Client: The target is a DUF4468 domain-containing protein from Spirosoma.

Target sequence: MNRFLLLFLCIVLSQNVNAQWRLIYQSKDILAEEADTTNKITSIQSRGALSKYLVVHSGSQQKTLVPKKAIWGYIDGNNRLWRSYNKEFYQVINYNGGWVEYGITRLVPGRPSQSFNLQLFSRTLDSRVYSNWMKAMGDLSQNYIVR

Starting minibinder sequence: MKEIKKALDAIEEMEEDDEDPLGGEIEIFSRIFLEDTLAYHKHLKDQGKSDEQVEKDVKEAQIGMFEEFKEEFEIFLREEQ

The predicted pose of the binder on its target:
């Protein structure tokens, strides 16, 4: 094994350093730091849109079903923030600009190499989610229309 | 696409009803179906596909969405028992 190949393997392996998976029970908890890591979450799988539960994997073999209504969302292993809404999980793209923007990449049924993006909005981290920014903001939308 | 947009607007205004689990699940699917239809239609138009190609591709994707819903709905019925 030459030095170049070993260095390449180290670089490839180091690219997998990720944030800790974490359940978020309320929107106020997004910035809170969690001190207890006794049962580290290794992955979270959101089941289909009609399932009431998500699957939380902890440790080497532990599997727990968590009700989707029991949580606000989660932070994944890549430090992405996901909100639970209507049994789906929407990635929060931005929430500091007076509204919340979400993004989701969908796979095209029957065409596994194709995808498309869905963009959604809400007024707050806890308000209804709309496909249209002006509906999400309602009367407040007039405060952001620049002449 | 106007009819799809109007249907999505109407569903987005509806109150959630936790006392009707079957009705609630149908509402959730309908919202997702309409949202995905509009987003996929825009995606194909942005790729420069003809109106005929867009209509065909959207219709095929909608069929696939219904097949996925059928599978999800069968799981839902088992879990409610």
């Amino acid at each position: 094994m030459n030095r170049f190949l070993l260095l390449f393997l180290c670089i490839v392996l180091s690219q997998n350093v990720n944030a800790q998976w974490r359940l978020i029970y309320q929107s106020k908890d997004i910035l809170a730091e969690e001190a207890d890591t006794t049962n580290k979450i290794t992955s979270i799988q959101s089941r289909g849109a009609l399932s009431k539960y998500l699957v939380v994997h902890s440790g080497s073999q532990q599997k727990t079903l968590v009700p989707k209504k029991a949580i606000w969302g989660y932070i994944d292993g890549n430090n992405r923030l996901w909100r639970s809404y209507n049994k789906e999980f929407y990635q929060v793209i931005n929430y500091n600009g007076g509204w919340v923007e979400y993004g989701i990449t969908r796979l095209v049924p029957g065409r596994p190499s194709q995808s498309f993006n869905l963009q959604l909005f809400s007024r707050t981290l806890d308000s209804r989610v709309y496909s249209n920014w002006m509906k999400a903001m309602g009367d407040l939308s007039q405060n952001y229309i620049v002449r | 696409m106007k009819e799809i947009k109007k249907a999505l607007d109407a569903i987005e205004e509806m109150e959630e009803d936790d006392e009707d689990p079957l009705g609630g699940e149908i509402e959730i699917f309908s919202r997702i179906f309409l949202e995905d239809t509009l987003a996929y239609h825009k995606h194909l138009k942005d790729q420069g596909k003809s109106d005929e190609q867009v209509e065909k591709d959207v219709k095929e994707a909608q069929i696939g969405m219904f097949e996925e819903f059928k599978e999800e709905f069968e799981i839902f019925l088992r879990e409610e028992q």

Consultant: Every structure and binding effect here is a model's prediction, with no assay behind it.

Client: How would you classify the predicted effect of the binder mutation Glu15→Ser on affinity: enhancing, neutral or detrimental?

Consultant: Neutral. The starting design has no reliable placement on the target, and trading this loop's acid for a small polar side chain doesn't give it one. There are no contacts to compare, and the start remains the best design so far.

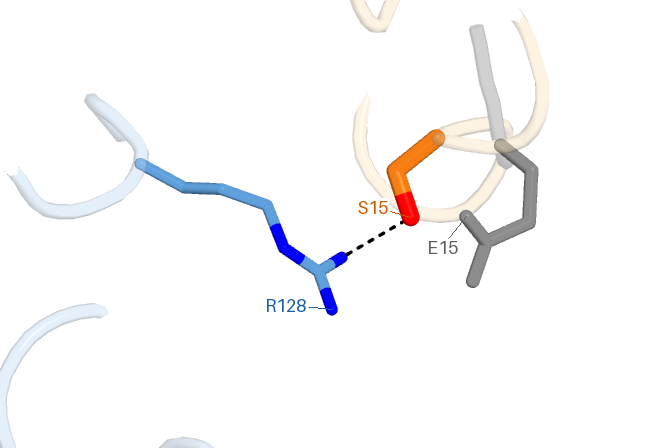
Glu15→Ser near target Arg128, with the old side chain gray, the new one orange and target residues blue. Throughout, dashed lines are the polar contacts of just the one model drawn; only those that persist from model to model count as bonds in the text.

Client: In the model, does Glu35→Leu tighten or loosen the complex?

Consultant: It tightens the modelled complex greatly. The binder now settles into a definite position, with Leu35, in its second helix, against target Leu118. A hydrophobic side chain probably suits that neighbor better than a carboxylate, which is costly to strip of water. Leu35 is carried forward.

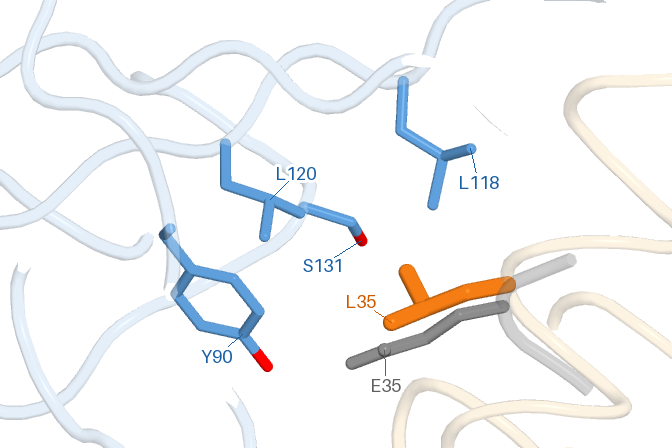
Glu35→Leu with target Tyr90, Leu118, Leu120 and Ser131.

Client: Does adding Glu72→Asp + Arg78→Glu do anything to predicted binding?

Consultant: Yes, it strengthens it, and both mutations stay. In the third helix, Asp72 rests against target Leu50 as glutamate does, while position 78 has no steady partner either way. Elsewhere, binder Glu13 gains a hydrogen bond and packing with target Tyr130, and binder Glu25 meets target Lys87. Binder Leu35 and Phe76 ease off target Leu118 and Leu50, respectively. The binder may be resettling, but neither mutation can be credited alone.

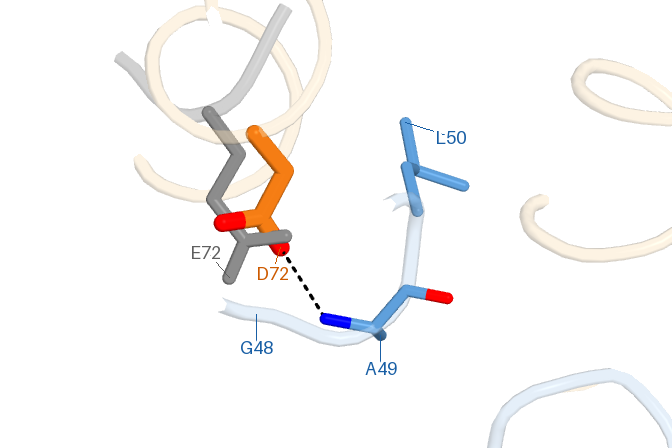
Glu72→Asp beside target Gly48, Ala49 and Leu50.

Client: Would Asp36→Ala + Glu68→Ile + Glu79→Ile be worth keeping for binding?

Consultant: No, predicted binding declines sharply. In the best design so far, Asp36 forms a salt bridge with target Arg106 and touches target Phe116, while binder Glu68 lies against target Pro109. Binder Glu79 pairs with target Arg47 and hydrogen-bonds to the same target loop. With all three acids replaced by nonpolar residues, the binder has no dependable placement, though the blame can't be divided among them.

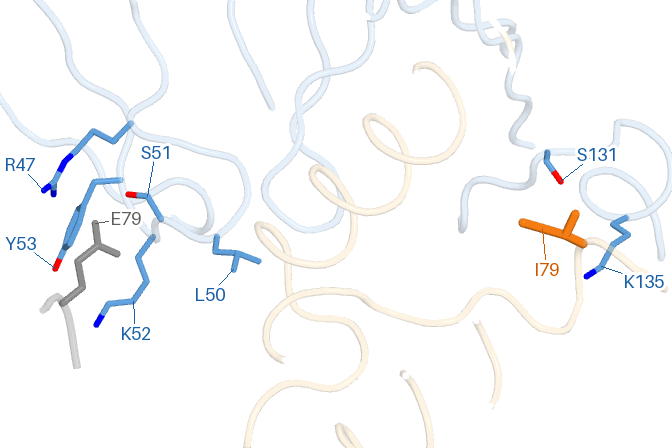
Glu79→Ile, with the variant laid onto the earlier design's pose, near target Arg47, Ser51, Lys52 and Tyr53.

Client: True or false: the Glu25→Ala variant and the best design so far are predicted to bind about equally.

Consultant: False; the variant is predicted to bind better, so Ala25 is kept. This second-helix position still touches target Leu50 but gives up its packing and salt bridge with target Lys87, and binder Ile75 leaves target Ser51. Those losses don't explain the gain, though an exposed salt bridge often contributes little.

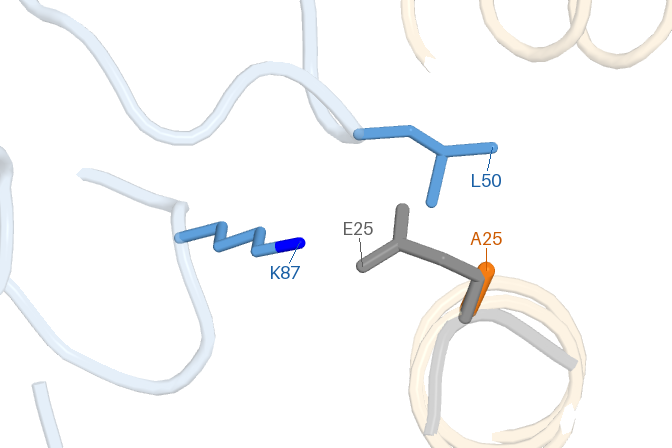
Glu25→Ala with target Leu50 and Lys87.

Client: Is Arg31→Trp + Asp72→Ser + Phe76→Arg enhancing, neutral or detrimental for computed affinity?

Consultant: Strongly detrimental, so the set is dropped. Binder Arg31 normally lies against target Tyr85 and hydrogen-bonds to the target's Tyr90 and Val129 backbone. Binder Asp72 touches target Leu50, which binder Phe76 grazes. The variant can't be placed with confidence. Losing arginine's hydrogen bonds or putting a charge near that leucine could each hurt, but this design doesn't separate them.

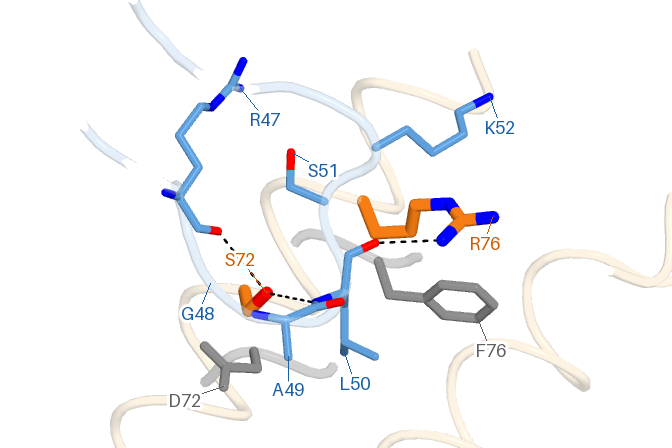
Asp72→Ser + Phe76→Arg along the target loop from Arg47 to Lys52.

Client: Does Glu79→Trp tighten or loosen the modelled complex?

Consultant: It loosens it greatly. Glu79, near the end of the third helix, forms a salt bridge with target Arg47, hydrogen-bonds to the target's Ser51 and Lys52 backbone, and nestles against target Ser51, Lys52 and Tyr53. Tryptophan only brushes Arg47. Other contacts shift too, with binder Arg31 losing its bond to the target's Val129 backbone. The site appears to need a carboxylate that can accept hydrogen bonds, so Glu79 stays.

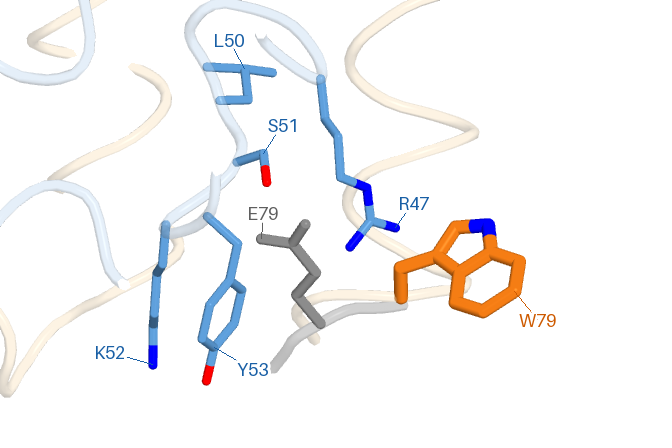
Glu79→Trp with target Arg47, Ser51, Lys52 and Tyr53.

Client: Does Ala39→Ile do anything at all to predicted binding?

Consultant: Yes, it weakens it severely, and Ala39 stays. Either side chain reaches from the second helix to target Phe116 and Leu118, and the only contact lost is between binder Ile28 and target Asn86. That hardly explains so large a drop. My inference is that alanine fits a tight space where branched isoleucine keeps the helix from seating well.

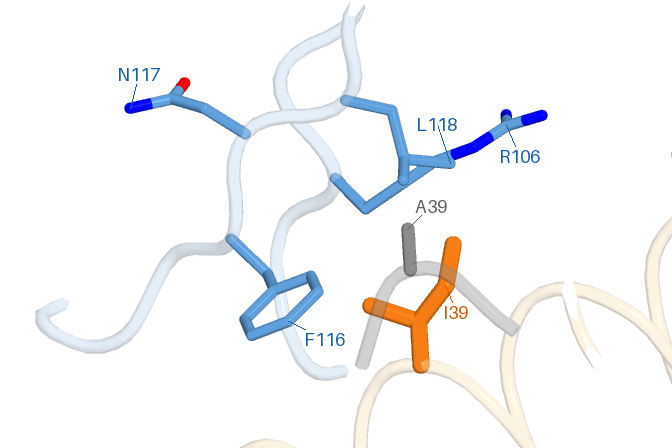
Ala39→Ile facing target Arg106, Phe116, Asn117 and Leu118.

Client: If Glu16→Asn were adopted, would it be worth keeping?

Consultant: Not especially; predicted binding barely changes. This loop residue exchanges a salt bridge with target Lys69 for a hydrogen bond to target Asn86 and contact with target Arg147. The trade seems even, and it isn't carried forward.

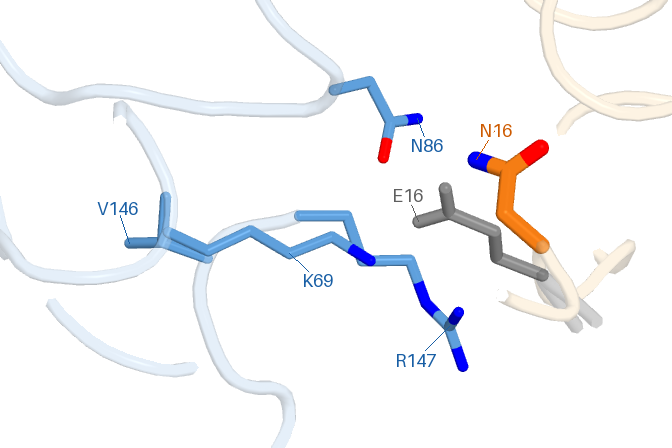
Glu16→Asn with target Lys69, Asn86, Val146 and Arg147.

Client: Suppose I claim that the Ser30→Leu variant and the best design so far bind about equally in the model. True or false?

Consultant: True, about equally. Position 30 is in the second helix, but neither side chain keeps contact with the target. Leucine presumably has nothing to bury itself against, so Ser30 remains.

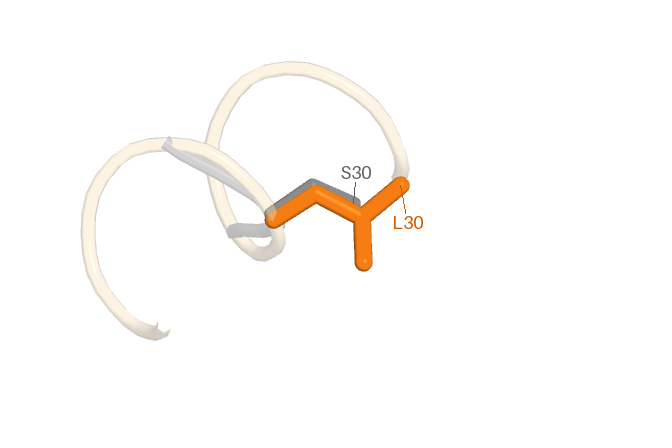
Ser30→Leu, with no target residue close enough to be drawn.

Client: How do you classify Glu79→Met for predicted affinity: enhancing, neutral or detrimental?

Consultant: Detrimental, and it is set aside. Methionine only grazes target Arg47, without glutamate's salt bridge or hydrogen bonds. Among other shifts, binder Glu16 gains a salt bridge with target Lys87, while binder Arg31 loses its bond to target Tyr90. Since a slender, flexible side chain also falls short, tryptophan's bulk is probably only part of its trouble.

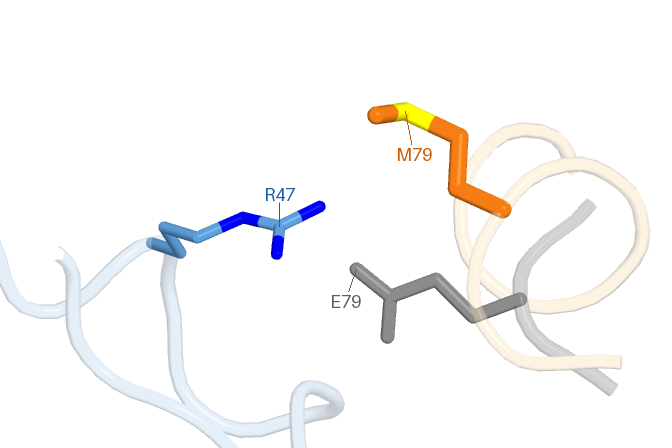
Glu79→Met near target Arg47, with the old binder laid onto the new pose.

Client: In the model, is the complex tighter or looser with Glu16→Phe?

Consultant: Neither; modelled binding is about the same. The salt bridge with target Lys69 disappears, and the ring finds no lasting partner. Together with the asparagine variant, this suggests the bridge is dispensable. The best design so far is unchanged.

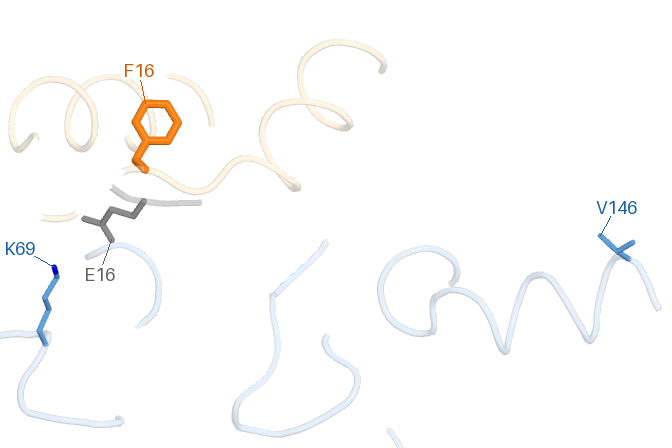
Glu16→Phe with target Lys69 and Val146.

Client: Is Glu79→Lys expected to do anything to binding?

Consultant: Yes, it is expected to weaken it, so glutamate stays. Lysine gives up the hydrogen bonds and brings a positive charge close to target Arg47, likely turning attraction into repulsion. Farther away, binder Ala25 and Ile28 come off target Leu50, and Ile28 also leaves target Asn86.

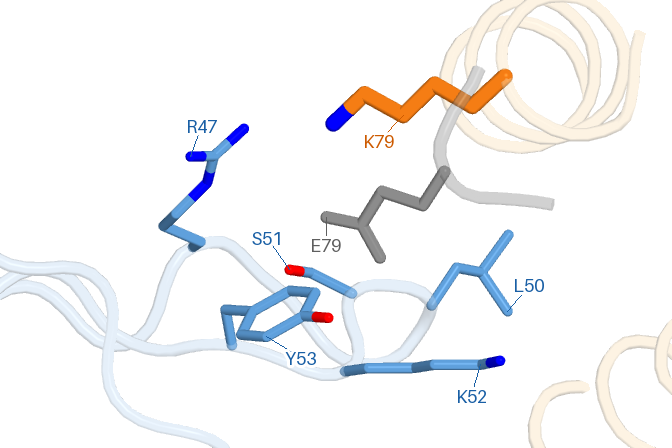
Glu79→Lys with target Arg47, Ser51, Lys52 and Tyr53.

Client: Would Asp9→Tyr + Gly64→Ala be worth adopting for binding?

Consultant: Not especially; computed binding hardly moves, and neither is kept. In the first helix, Tyr9 lies against target Asn132 and Lys135, replacing aspartate's salt bridge and backbone hydrogen bond to that lysine. Binder Glu12 loses its bridge there too. Meanwhile, binder Ala64 and Met65 settle onto target Pro109, which glycine only skims, and binder Leu35 meets target Leu118. Added packing may offset the lost charge pairs.

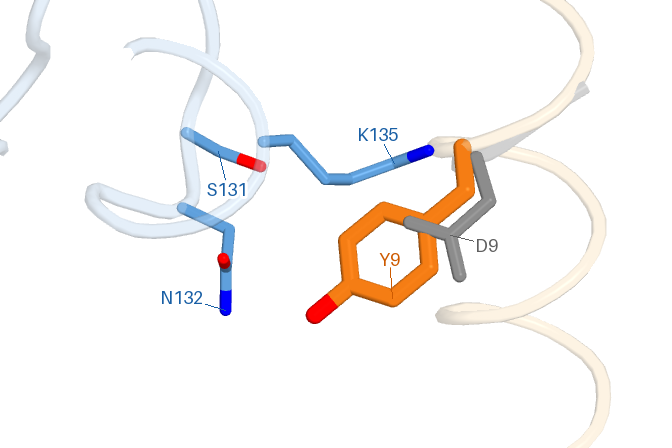
Asp9→Tyr beside target Ser131, Asn132 and Lys135.

Client: True or false: with Phe76→Trp + Glu79→Gln, predicted binding about equals that of the best design so far.

Consultant: False; the variant is predicted to bind worse and is dropped. Trp76 sits more fully on target Leu50 than phenylalanine does, but Gln79 has only a hydrogen bond to target Arg47 in place of glutamate's network. Binder Glu80 also swaps its salt bridge with target Lys52 for a hydrogen bond to target Ser51. Losing the charge at 79 would fit the other designs, although Trp76 may share the blame.

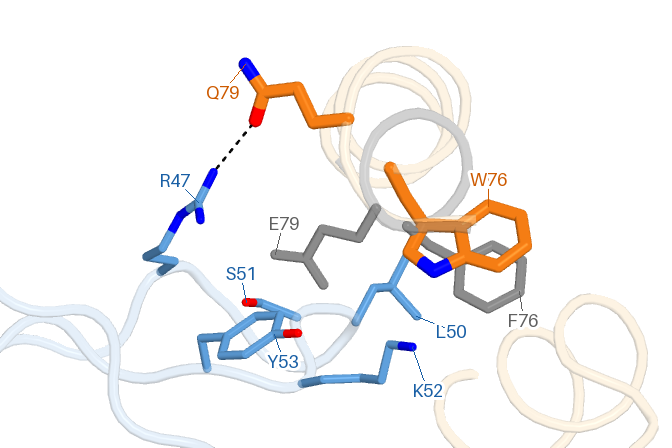
Phe76→Trp + Glu79→Gln with target Arg47, Leu50, Ser51 and Lys52.

Client: Would you class Ile28→Val as enhancing, neutral or detrimental for modelled affinity?

Consultant: Neutral. From the second helix, isoleucine touches target Leu50, Asn86 and Lys87. Valine, one carbon smaller, loses only Asn86, which suggests that contact matters little by itself. Ile28 remains.

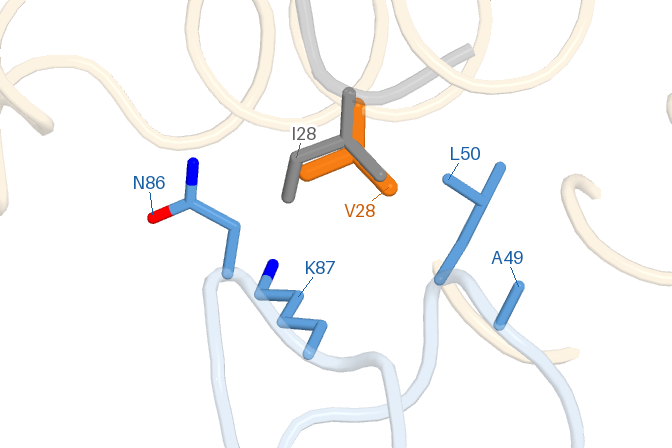
Ile28→Val among target Ala49, Leu50, Asn86 and Lys87.

Client: Does Glu15→Asp + Glu16→Tyr + Glu27→Phe tighten or loosen the computed complex?

Consultant: It tightens it, and all three are kept. Asp15 preserves the loop's salt bridge with target Arg128 but leaves target Tyr144. Tyr16 trades the bridge to target Lys69 for light contact with the target's Lys69, Asn86 and Lys87. Phe27, in the second helix, brushes target Asn86, whereas glutamate has no steady partner. Binder Arg31 loses its bond to the target's Val129 backbone, and binder Leu35 comes off target Leu120. These contacts don't account for the gain, and no single mutation can claim it.

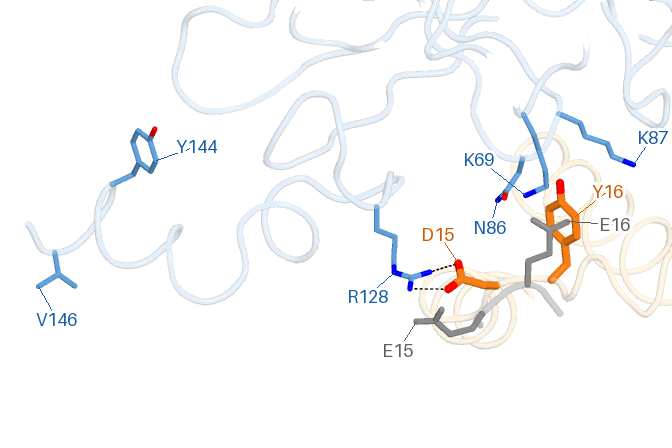
Glu15→Asp + Glu16→Tyr with target Lys69, Asn86, Lys87, Arg128 and Tyr144.

Client: Which design ranks best overall?

Consultant: That one, with predicted binding far better than the start's. It carries Glu15→Asp + Glu16→Tyr + Glu25→Ala + Glu27→Phe + Glu35→Leu + Glu72→Asp + Arg78→Glu.

Its sequence is: MKEIKKALDAIEEMDYDDEDPLGGAIFIFSRIFLLDTLAYHKHLKDQGKSDEQVEKDVKEAQIGMFEEFKEDFEIFLEEEQ

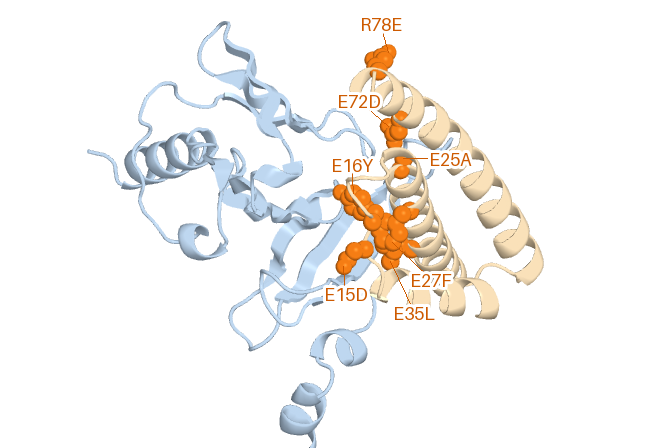
The whole final complex, with the target pale blue, the binder pale orange and side chains that differ from the start as orange spheres.

Client: So what does this target want from a binder?

Consultant: The predictions favor acids facing the target's basic residues. The clearest case is binder Glu79, which engages target Arg47, Ser51 and Lys52; every design replacing it ranks lower. Binder Asp36 pairs with target Arg106, and binder Arg31 with target Glu88 and Tyr90, though the evidence for both comes from combined mutations. Further binder acids meet target Lys135, Arg128 and Arg111, but the salt bridges from binder positions 16 and 25 appear expendable.

The predictions also favor close nonpolar packing. Binder Ala25, Ile28, Phe69 and Phe73 gather around target Leu50, with valine tolerated at 28, while binder Ala39, Tyr40 and His43 cover target Phe116. Leucine is much preferred to glutamate at binder position 35, even though it has no steady contact in the final complex. Avoid returning to glutamate there, enlarging Ala39 to something like isoleucine, or putting a neutral or positive side chain at 79.